# A nanobody against a bacterial pyridoxamine 5'-phosphate oxidase N-terminal domain-containing protein

Target sequence: MSDFFDALEPKHLAMIEKQPVFFVATAAADARINLSPKGYDAFRVLEPGKVAYLDLGGSGNETHAHLAADGRITIMFCNFERPALILRIYGRGRPVLPQDTEWEELAAHFTLLPGTRQIFIIDIDSVQTSCGWGVPFMSLEGERETLKKAHKQSNPEEWEAKAASRTSSIDGLPTRATTQYIAGE

Starting nanobody (VHH), numbered sequentially along the chain: QVQLQESGGGLVQPGGSLRLSCAASGFTVSSDVMSWVRQAPGEGREWVSYISPKYGQPYYARSVKGRFTIARDNVKNTLYLLMDSLKSDDTAVYYCARVDSSPDSDQISIHWGQGTQVTVSS

Predicted complex (target, then binder):
């Protein structure tokens, strides 16, 4: 069974906050589809119709490119415990970088993580829930610390140079680079 | 058993203030998503505000942001809604609600209080 909502409701929040991982899909014309898993304490519900999440530096920046060129984004949560549930947020998003005037207000909603390069902010078009009966039971063993440790150990100047050199997606769509290394917590 | 008991409603003039209370038993208010929902006569229920144990800042509906404040008192196990600058459009029955997302449940469920009437009129 599938239900649709104009915005997030408290039941959706309760489900979202229990998930250790969420999945982000983006696309743009004439570009391949991007799908990314996201972990850590990165996700925020700012309003029932507006969400945001921290994006740490990684090997690619496809989500940024797609949001700048197209704007469409789907965020999915699925529960690996009782009750079975899949939740999808359909929306339009955009990147906010540390040099942007909007950064300070938006960043105040988070405990910034090492290597944070941007925040994606999403206006929700609709929310969908579905039964999730095919999703298996799984137990969380713990958080993987590898990405946070890697960013904490980075030389700030080298990190910034690498970030500045990344100016396009795999498919050639432009991206903006962050201007500073964030050490975070 | 879970119980939610609202109080603090009443008649108030436009521009006035009220504090609603929701005394909880059978669970800890700090461990679950808690919310205030209102229902005006002849209308559906409207989410007013909610607070999550995990996320830092509470949510407020656009119509009440800047005027209402949701708060928890963990010692008294009580949820509050502080309402300032009340308008006639705020007239409604206000319900306290708890979202039960226990992993032992087959479904995420909402426990509701009985409601408390707020009437804003001159």
């Amino acid at each position: 069974m599938s239900d649709f909502f104009d915005a997030l409701e408290p039941k959706h929040l309760a489900m979202i906050e229990k998930q250790p991982v969420f999945f982000v899909a983006t696309a743009a014309a004439d570009a391949r589809i991007n799908l990314s898993p996201k972990g850590y304490d990165a996700f925020r519900v700012l309003e029932p119709g507006k969400v945001a999440y921290l994006d740490l530096g990684g090997s690619g920046n496809e989500t940024h490119a797609h949001l700048a060129a197209d704007g469409r984004i789907t965020i999915m949560f699925c529960n690996f415990e009782r009750p079975a549930l899949i939740l999808r947020i359909y929306g339009r998003g955009r990147p906010v970088l540390p040099q942007d005037t909007e950064w300070e207000e938006l960043a105040a909603h988070f405990t910034l993580l090492p290597g944070t390069r941007q925040i994606f902010i999403i206006d929700i078009d609709s929310v969908q829930t579905s039964c999730g009966w095919g999703v298996p039971f799984m137990s969380l063993e713990g958080e993987r610390e590898t990405l946070k440790k890697a960013h904490k150990q980075s030389n700030p100047e080298e990190w910034e140079a690498k970030a500045a050199s990344r100016t396009s997606s795999i498919d050639g769509l432009p991206t903006r680079a962050t201007t500073q290394y964030i050490a975070g917590e | 058993q879970v119980q939610l008991q609202e109080s603090g409603g009443g008649l108030v003039q436009p521009g006035g203030s009220l504090r609603l209370s929701c005394a909880a038993s059978g669970f800890t208010v700090s461990s679950d998503v808690m919310s205030w929902v209102r229902q005006a006569p002849g209308e559906g229920r409207e989410w007013v505000s909610y607070i999550s144990p995990k996320y830092g800042q509470p949510y407020y509906a656009r119509s009440v942001k800047g005027r209402f404040t949701i708060a928890r008192d963990n010692v008294k196990n009580t949820l509050y809604l502080l309402m300032d600058s009340l308008k006639s459009d705020d007239t409604a029955v206000y319900y306290c609600a708890r979202v039960d997302s226990s992993p032992d449940s087959d479904q995420i469920s909402i426990h509701w209080g009985q409601g408390t009437q707020v009437t804003v009129s001159s």

Every structure here, and every gain, loss or tie in binding, is a computational estimate rather than a measurement.

## CDR1, CDR2 and their target partners

Step 1. With Q57T, the modelled complex seems about as tightly bound as with the starting design, which remains the reference, meaning the best design so far. In the binder's CDR2, Q57 forms a hydrogen bond with target H109, whereas the shorter threonine finds no lasting partner. Framework residue W47 also loses contact with target E9. Neither interaction appears to contribute much.

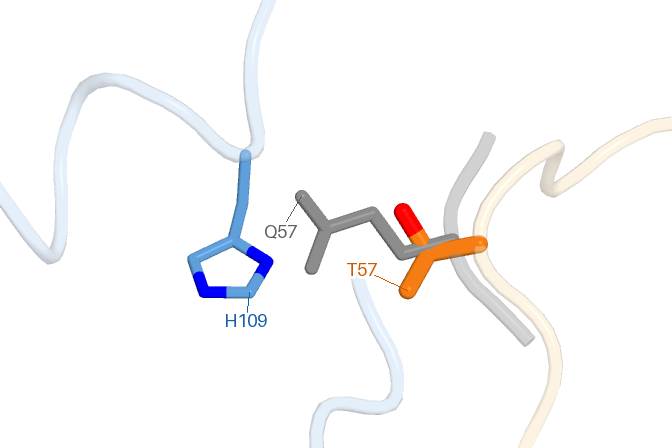
Q57T beside target H109, with the old side chain in gray, the new one in orange and the target in blue. Only one of the repeated predictions is pictured each time, with dashes for its possible hydrogen bonds; the text counts only contacts that most of the models share.

Step 2. The predicted affinity of the V33M+S109R variant, set against the reference, comes out even, and the pair is not kept. Methionine in CDR1 covers the same nonpolar patch as valine: target P10, L13 and A14. In CDR3, S109 only grazes target K11, and arginine makes no stable contact. The hydrogen bonds from binder Q57 to target H109 and from the binder's I108 backbone to target K11 disappear without evident net cost.

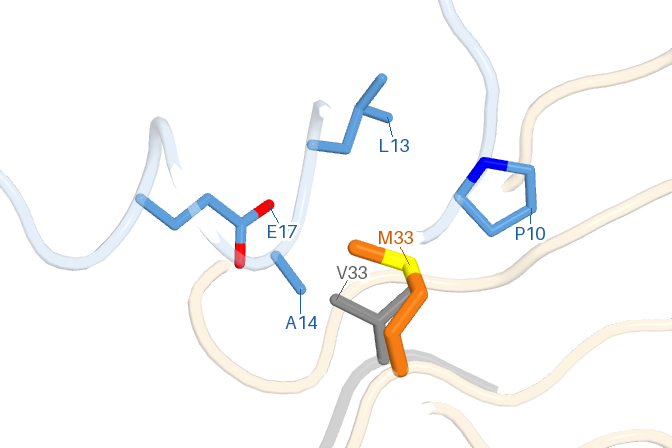
V33M with target P10, L13, A14 and E17.

Step 3. The predicted grip of the Y50N+S105E variant on the target loosens sharply, so the reference stands. Binder Y50 lies against target P10, L13 and P48, while S105 only brushes target R82 and P83. The variant cannot be placed reliably, leaving its contacts unknown. Replacing a broad aromatic ring with a small polar amide plausibly uncovers that nonpolar surface, although this step does not separate the two changes.

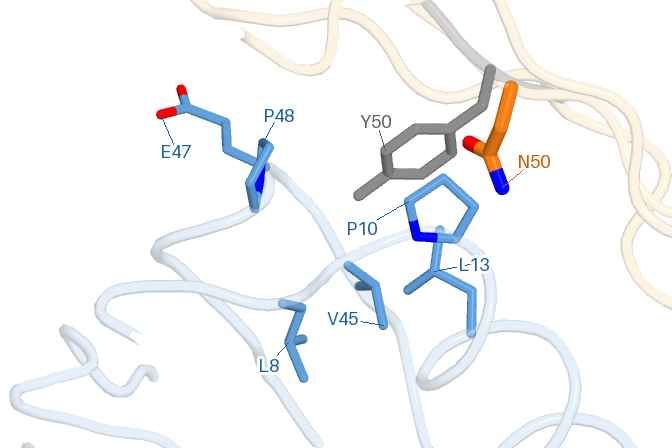
Y50N with target L8, P10, L13, V45, E47 and P48.

## CDR3 and the outer part of CDR2

Step 4. Adding S102D+I108V to the binder is expected to make binding much weaker, and both changes are dropped. Binder I108 rests on target K11, M15 and P83, and its backbone hydrogen-bonds to K11. Binder S102 hardly reaches target R82. Valine may be too short to preserve the packing, or aspartate may disturb the loop, but there is no trustworthy model of this complex to decide the matter.

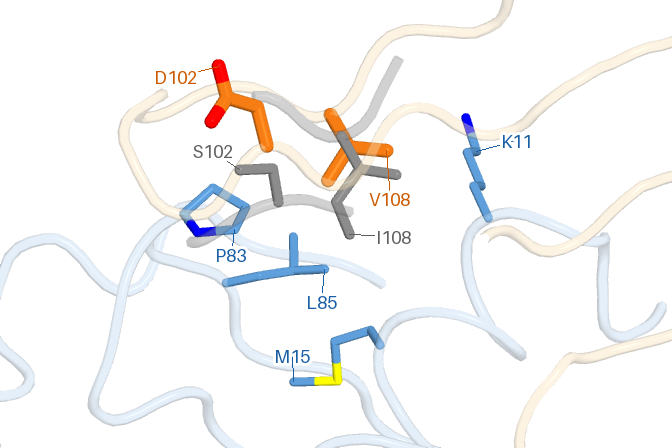
S102D+I108V with target K11, M15, P83 and L85.

Step 5. Per the model, Y55I+Q57K probably impairs recognition of the target, and the reference is unchanged. Binder Y55 lies against target E17 and R44, and Q57 bonds to target H109. Isoleucine lacks the ring and hydroxyl that suit such charged neighbours, and lysine adds positive charge to a loop that meets an arginine. Either could matter, but the variant's position on the target is uncertain.

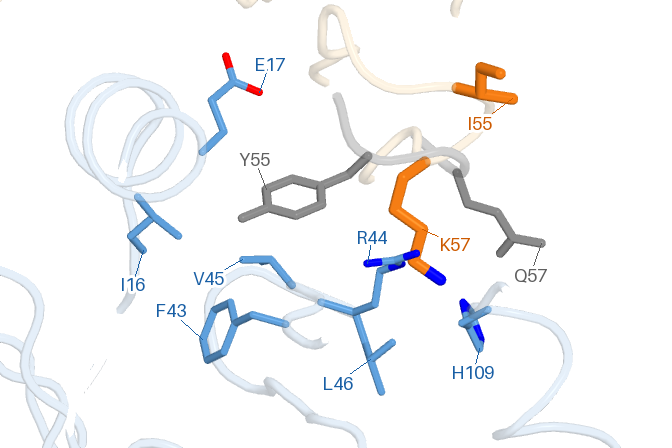
Y55I+Q57K, laid onto the earlier design's pose, with target I16, E17, F43, R44, V45, L46 and H109.

Step 6. Q107W is predicted to be unfavorable for binding and is not kept. Binder Q107, in CDR3, makes only glancing contact with target P83, and the tryptophan variant has no dependable placement. The contacts do not explain the loss, though the bulky ring may be hard to accommodate in this loop.

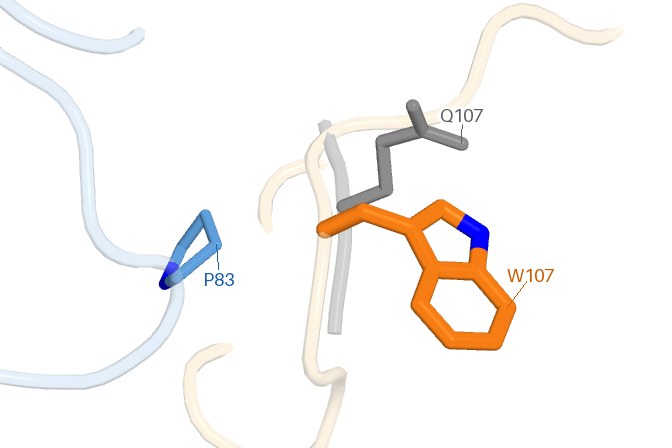
Q107W beside target P83.

Step 7. With K54N+Y59L, the modelled complex seems just about as tightly bound, so the reference stays. Binder K54 leans on target E17 and hydrogen-bonds to it, using backbone atoms of both residues. Asparagine still touches and bonds to E17. At binder position 59, tyrosine contacts target P48, while leucine settles against L13, V45 and L46, apparently trading one nonpolar contact area for another of similar worth.

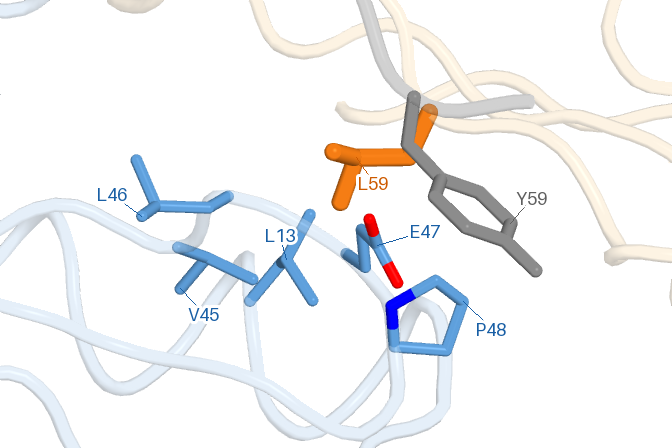
Y59L with target L13, V45, L46, E47 and P48.

## The target's first helix and the loop around R82

Step 8. The predicted affinity of the S101F variant comes out ahead, and it becomes the reference. Binder S101, in CDR3, offers only a backbone hydrogen bond to target K18. Phenylalanine instead lies against A14, M15 and K18 of the target helix and reaches across to N79 and P83.

There are costs elsewhere: binder K54 loses its bond to the backbone of target E17, and binder I108 loses its backbone bond to target K11 and its contact with M15. The likely lesson is that filling this largely nonpolar site with a large hydrophobic side chain outweighs those losses.

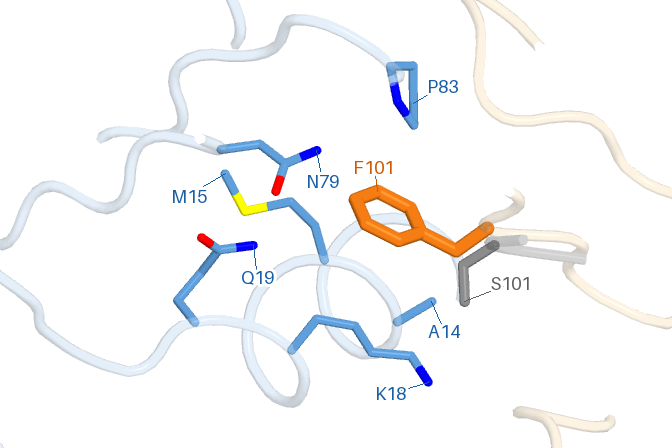
S101F with target A14, M15, K18, Q19, N79 and P83.

Step 9. The predicted grip of the P53A+D106E variant tightens greatly, and both changes join S101F in the reference. Binder P53 simply rests against target E17, whereas alanine bonds to it through the backbone. Unlike proline, alanine has an amide hydrogen to donate. At binder position 106, glutamate keeps the salt bridge with target R82, using a longer side chain.

The effects spread. Binder Y55 exchanges its contact with target E17 for hydrogen bonds to D41 and R44, and binder S35 now touches target P10. A better seated CDR2 is a reasonable inference, but neither change can take the credit alone.

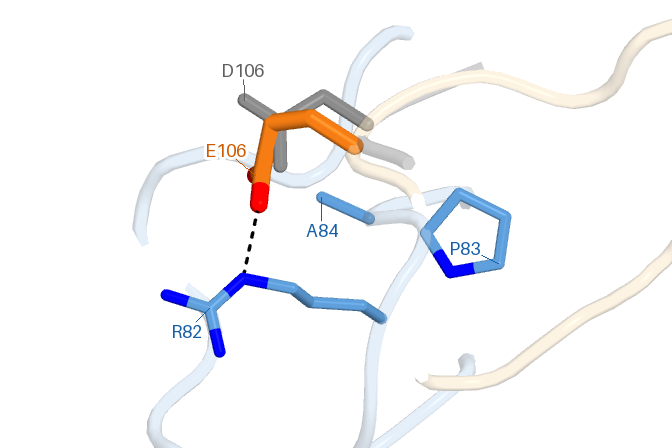
D106E with target R82, P83 and A84.

Step 10. Adding Q57T+S105E is expected to make binding essentially no different, and the pair is left out. In the current reference, binder Q57 bonds to the backbone of target L46, and threonine again has no steady partner. Binder residue 105 only skims target R82 and P83, as serine or as glutamate. This tolerance of S105E points to Y50N as the likelier cause of the loss in step 3, though the background differs.

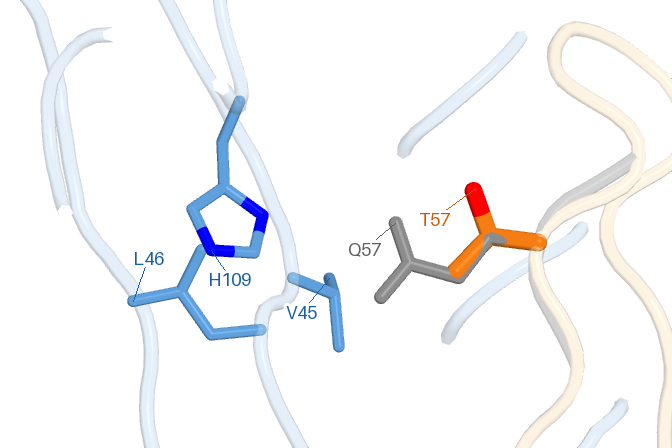
Q57T with target V45, L46 and H109.

## The surface around target P10, L13 and E17

Step 11. Per the model, V33E+A53I probably impairs recognition severely, so the reference is retained. Binder V33 covers target P10, L13 and A14. Glutamate keeps only A14 and brings its negative charge close to target E17. Isoleucine at binder position 53 lacks alanine's backbone bond to E17 and scarcely meets target E17 and K18.

Binder K54 also loses its backbone bond to target E17, Y55 its bond to target R44, and Y50 its contact with target E9. Charge repulsion, lost packing and a displaced CDR2 could all contribute.

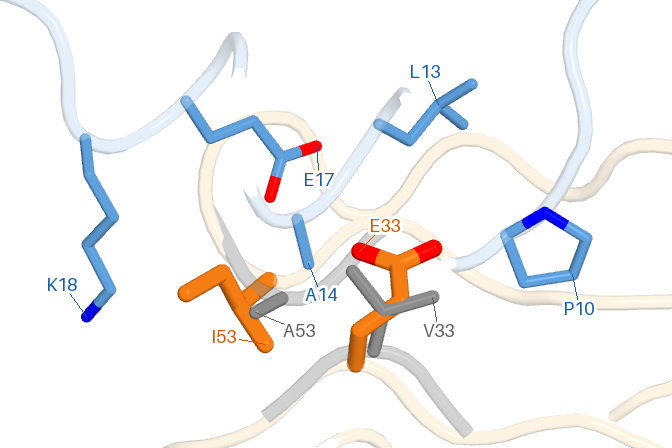
V33E+A53I with target P10, L13, A14, E17 and K18.

Step 12. Y50W+Y59M is computed to be unfavorable for binding and is discarded. In the reference, each tyrosine both packs and hydrogen-bonds to the target backbone: binder Y50 bonds to L8 while covering E9, P10 and L13, and binder Y59 bonds to V45 while covering L13, V45, E47 and P48.

Both bonds vanish in the variant. Tryptophan touches only target P10 and P48, and methionine keeps L13, V45 and P48. Binder S52 gains contact with target L13, but S35 leaves target P10. Hydrophobic bulk alone seems unable to replace this pair of tyrosines.

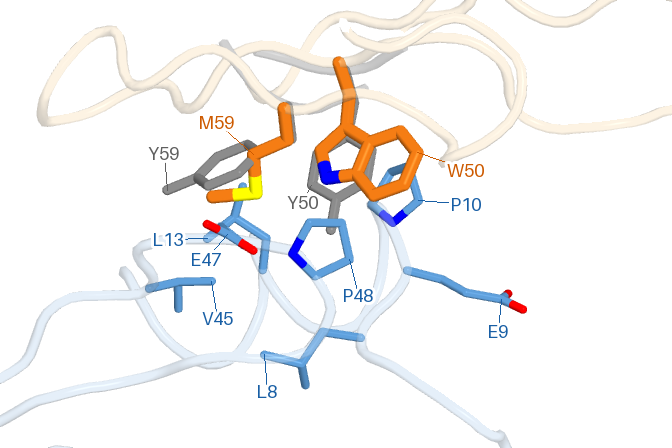
Y50W+Y59M with target L8, E9, P10, L13, V45, E47 and P48.

## Around target P83 and V45

Step 13. With Q107K, the modelled complex seems about as tightly bound, and the reference keeps glutamine. Both side chains lie at the fringe of target P83. Compared with step 6, this suggests that binder position 107 accepts a flexible polar residue more readily than a bulky aromatic one.

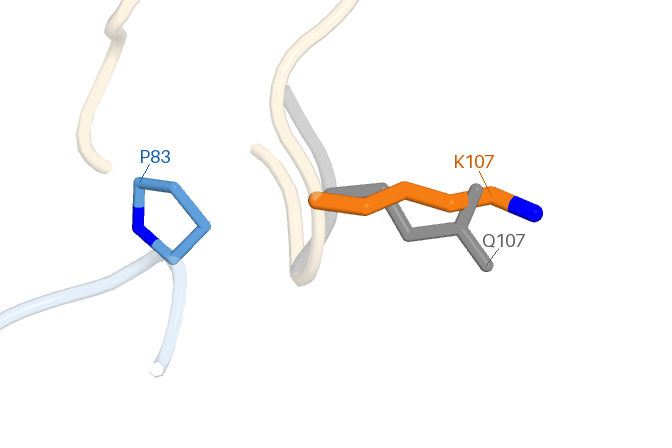
Q107K beside target P83.

Step 14. The predicted affinity of Y59L+E106Y comes out level with that of the reference, which stays in place. Leucine at binder position 59 gives up the bond to the target V45 backbone and the contact with L13, but still lies against V45, E47 and P48. Binder Y50 now also reaches target P48. Tyrosine at binder position 106 rests against target R82 in place of the salt bridge. Neither that bridge nor the Y59 hydroxyl appears essential, which casts suspicion on Y50W in step 12 without isolating it.

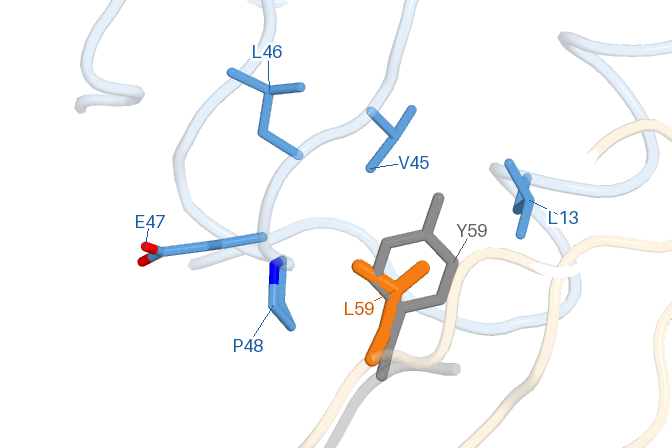
Y59L with target L13, V45, L46, E47 and P48.

Step 15. The computed grip of the P103S variant neither tightens nor loosens appreciably, and the change is not adopted. Binder P103 just grazes target E81 and R82, and serine grazes only R82. Binder E106 gains a hydrogen bond to the backbone of target A84, a reminder that an extra bond need not bring a net benefit.

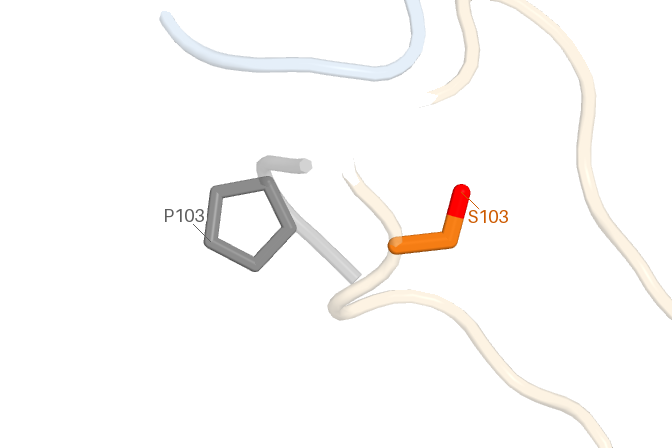
P103S, with the old binder laid onto the new pose and no target residue near enough to be drawn.

Step 16. Adding S52G+F101M is expected to leave binding much the same, so the reference holds. Binder S52 hydrogen-bonds to target E17, whereas glycine only brushes L13 and E17. Methionine at binder position 101 keeps phenylalanine's contacts with target A14, M15, K18 and P83, missing only N79. This fits a site that needs hydrophobic bulk, whether or not it comes as a ring.

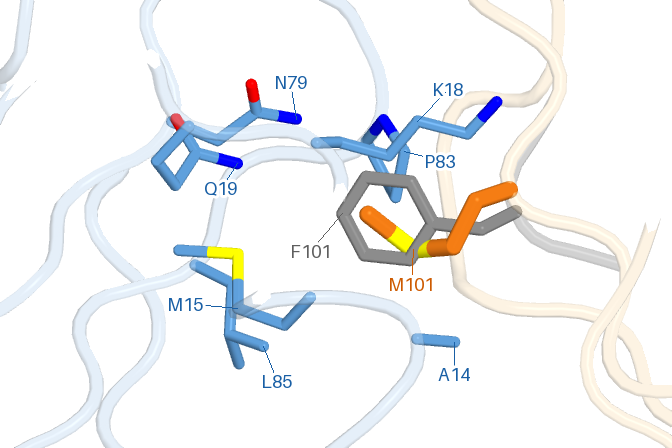
F101M with target A14, M15, K18, Q19, N79, P83 and L85.

## The interface as a whole

The best design overall is P53A+S101F+D106E. It is predicted to bind far better than the starting nanobody, and its interface is modelled with confidence.

Its sequence: QVQLQESGGGLVQPGGSLRLSCAASGFTVSSDVMSWVRQAPGEGREWVSYISAKYGQPYYARSVKGRFTIARDNVKNTLYLLMDSLKSDDTAVYYCARVDFSPDSEQISIHWGQGTQVTVSS

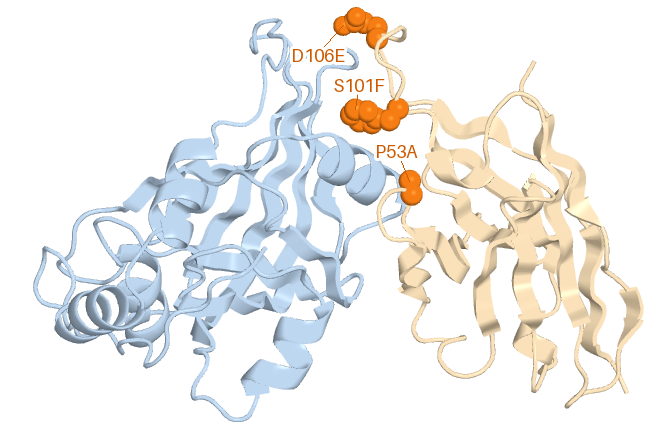
The whole final complex, with the target in pale blue, the binder in pale orange and the side chains that differ from the start as orange spheres.

The predictions favor a binder that covers the nonpolar surface along the target's first helix. Binder position 101 needs a large hydrophobic side chain, such as phenylalanine or methionine, against target A14, M15, K18 and P83. Around target P10 and L13, the models prefer tyrosine at binder position 50 and a nonpolar residue, valine or methionine, at 33. Position 59 accepts tyrosine or leucine.

They also favor hydrogen bonds from CDR2 to the target's charged residues, with binder A53 offering its backbone to E17 and binder Y55 reaching D41 and R44. At binder position 106, glutamate pairs with target R82, though tyrosine lying against that arginine is tolerated. Positions 57, 103, 105 and 109 appear to carry little of the interface.

The predictions argue against tryptophan at binder position 107. On the less certain evidence of paired changes, they also discourage replacing Y50, putting an acid at 33 together with a bulky residue at 53, shortening I108 while making 102 acidic, and removing the Y55 ring while placing lysine at 57.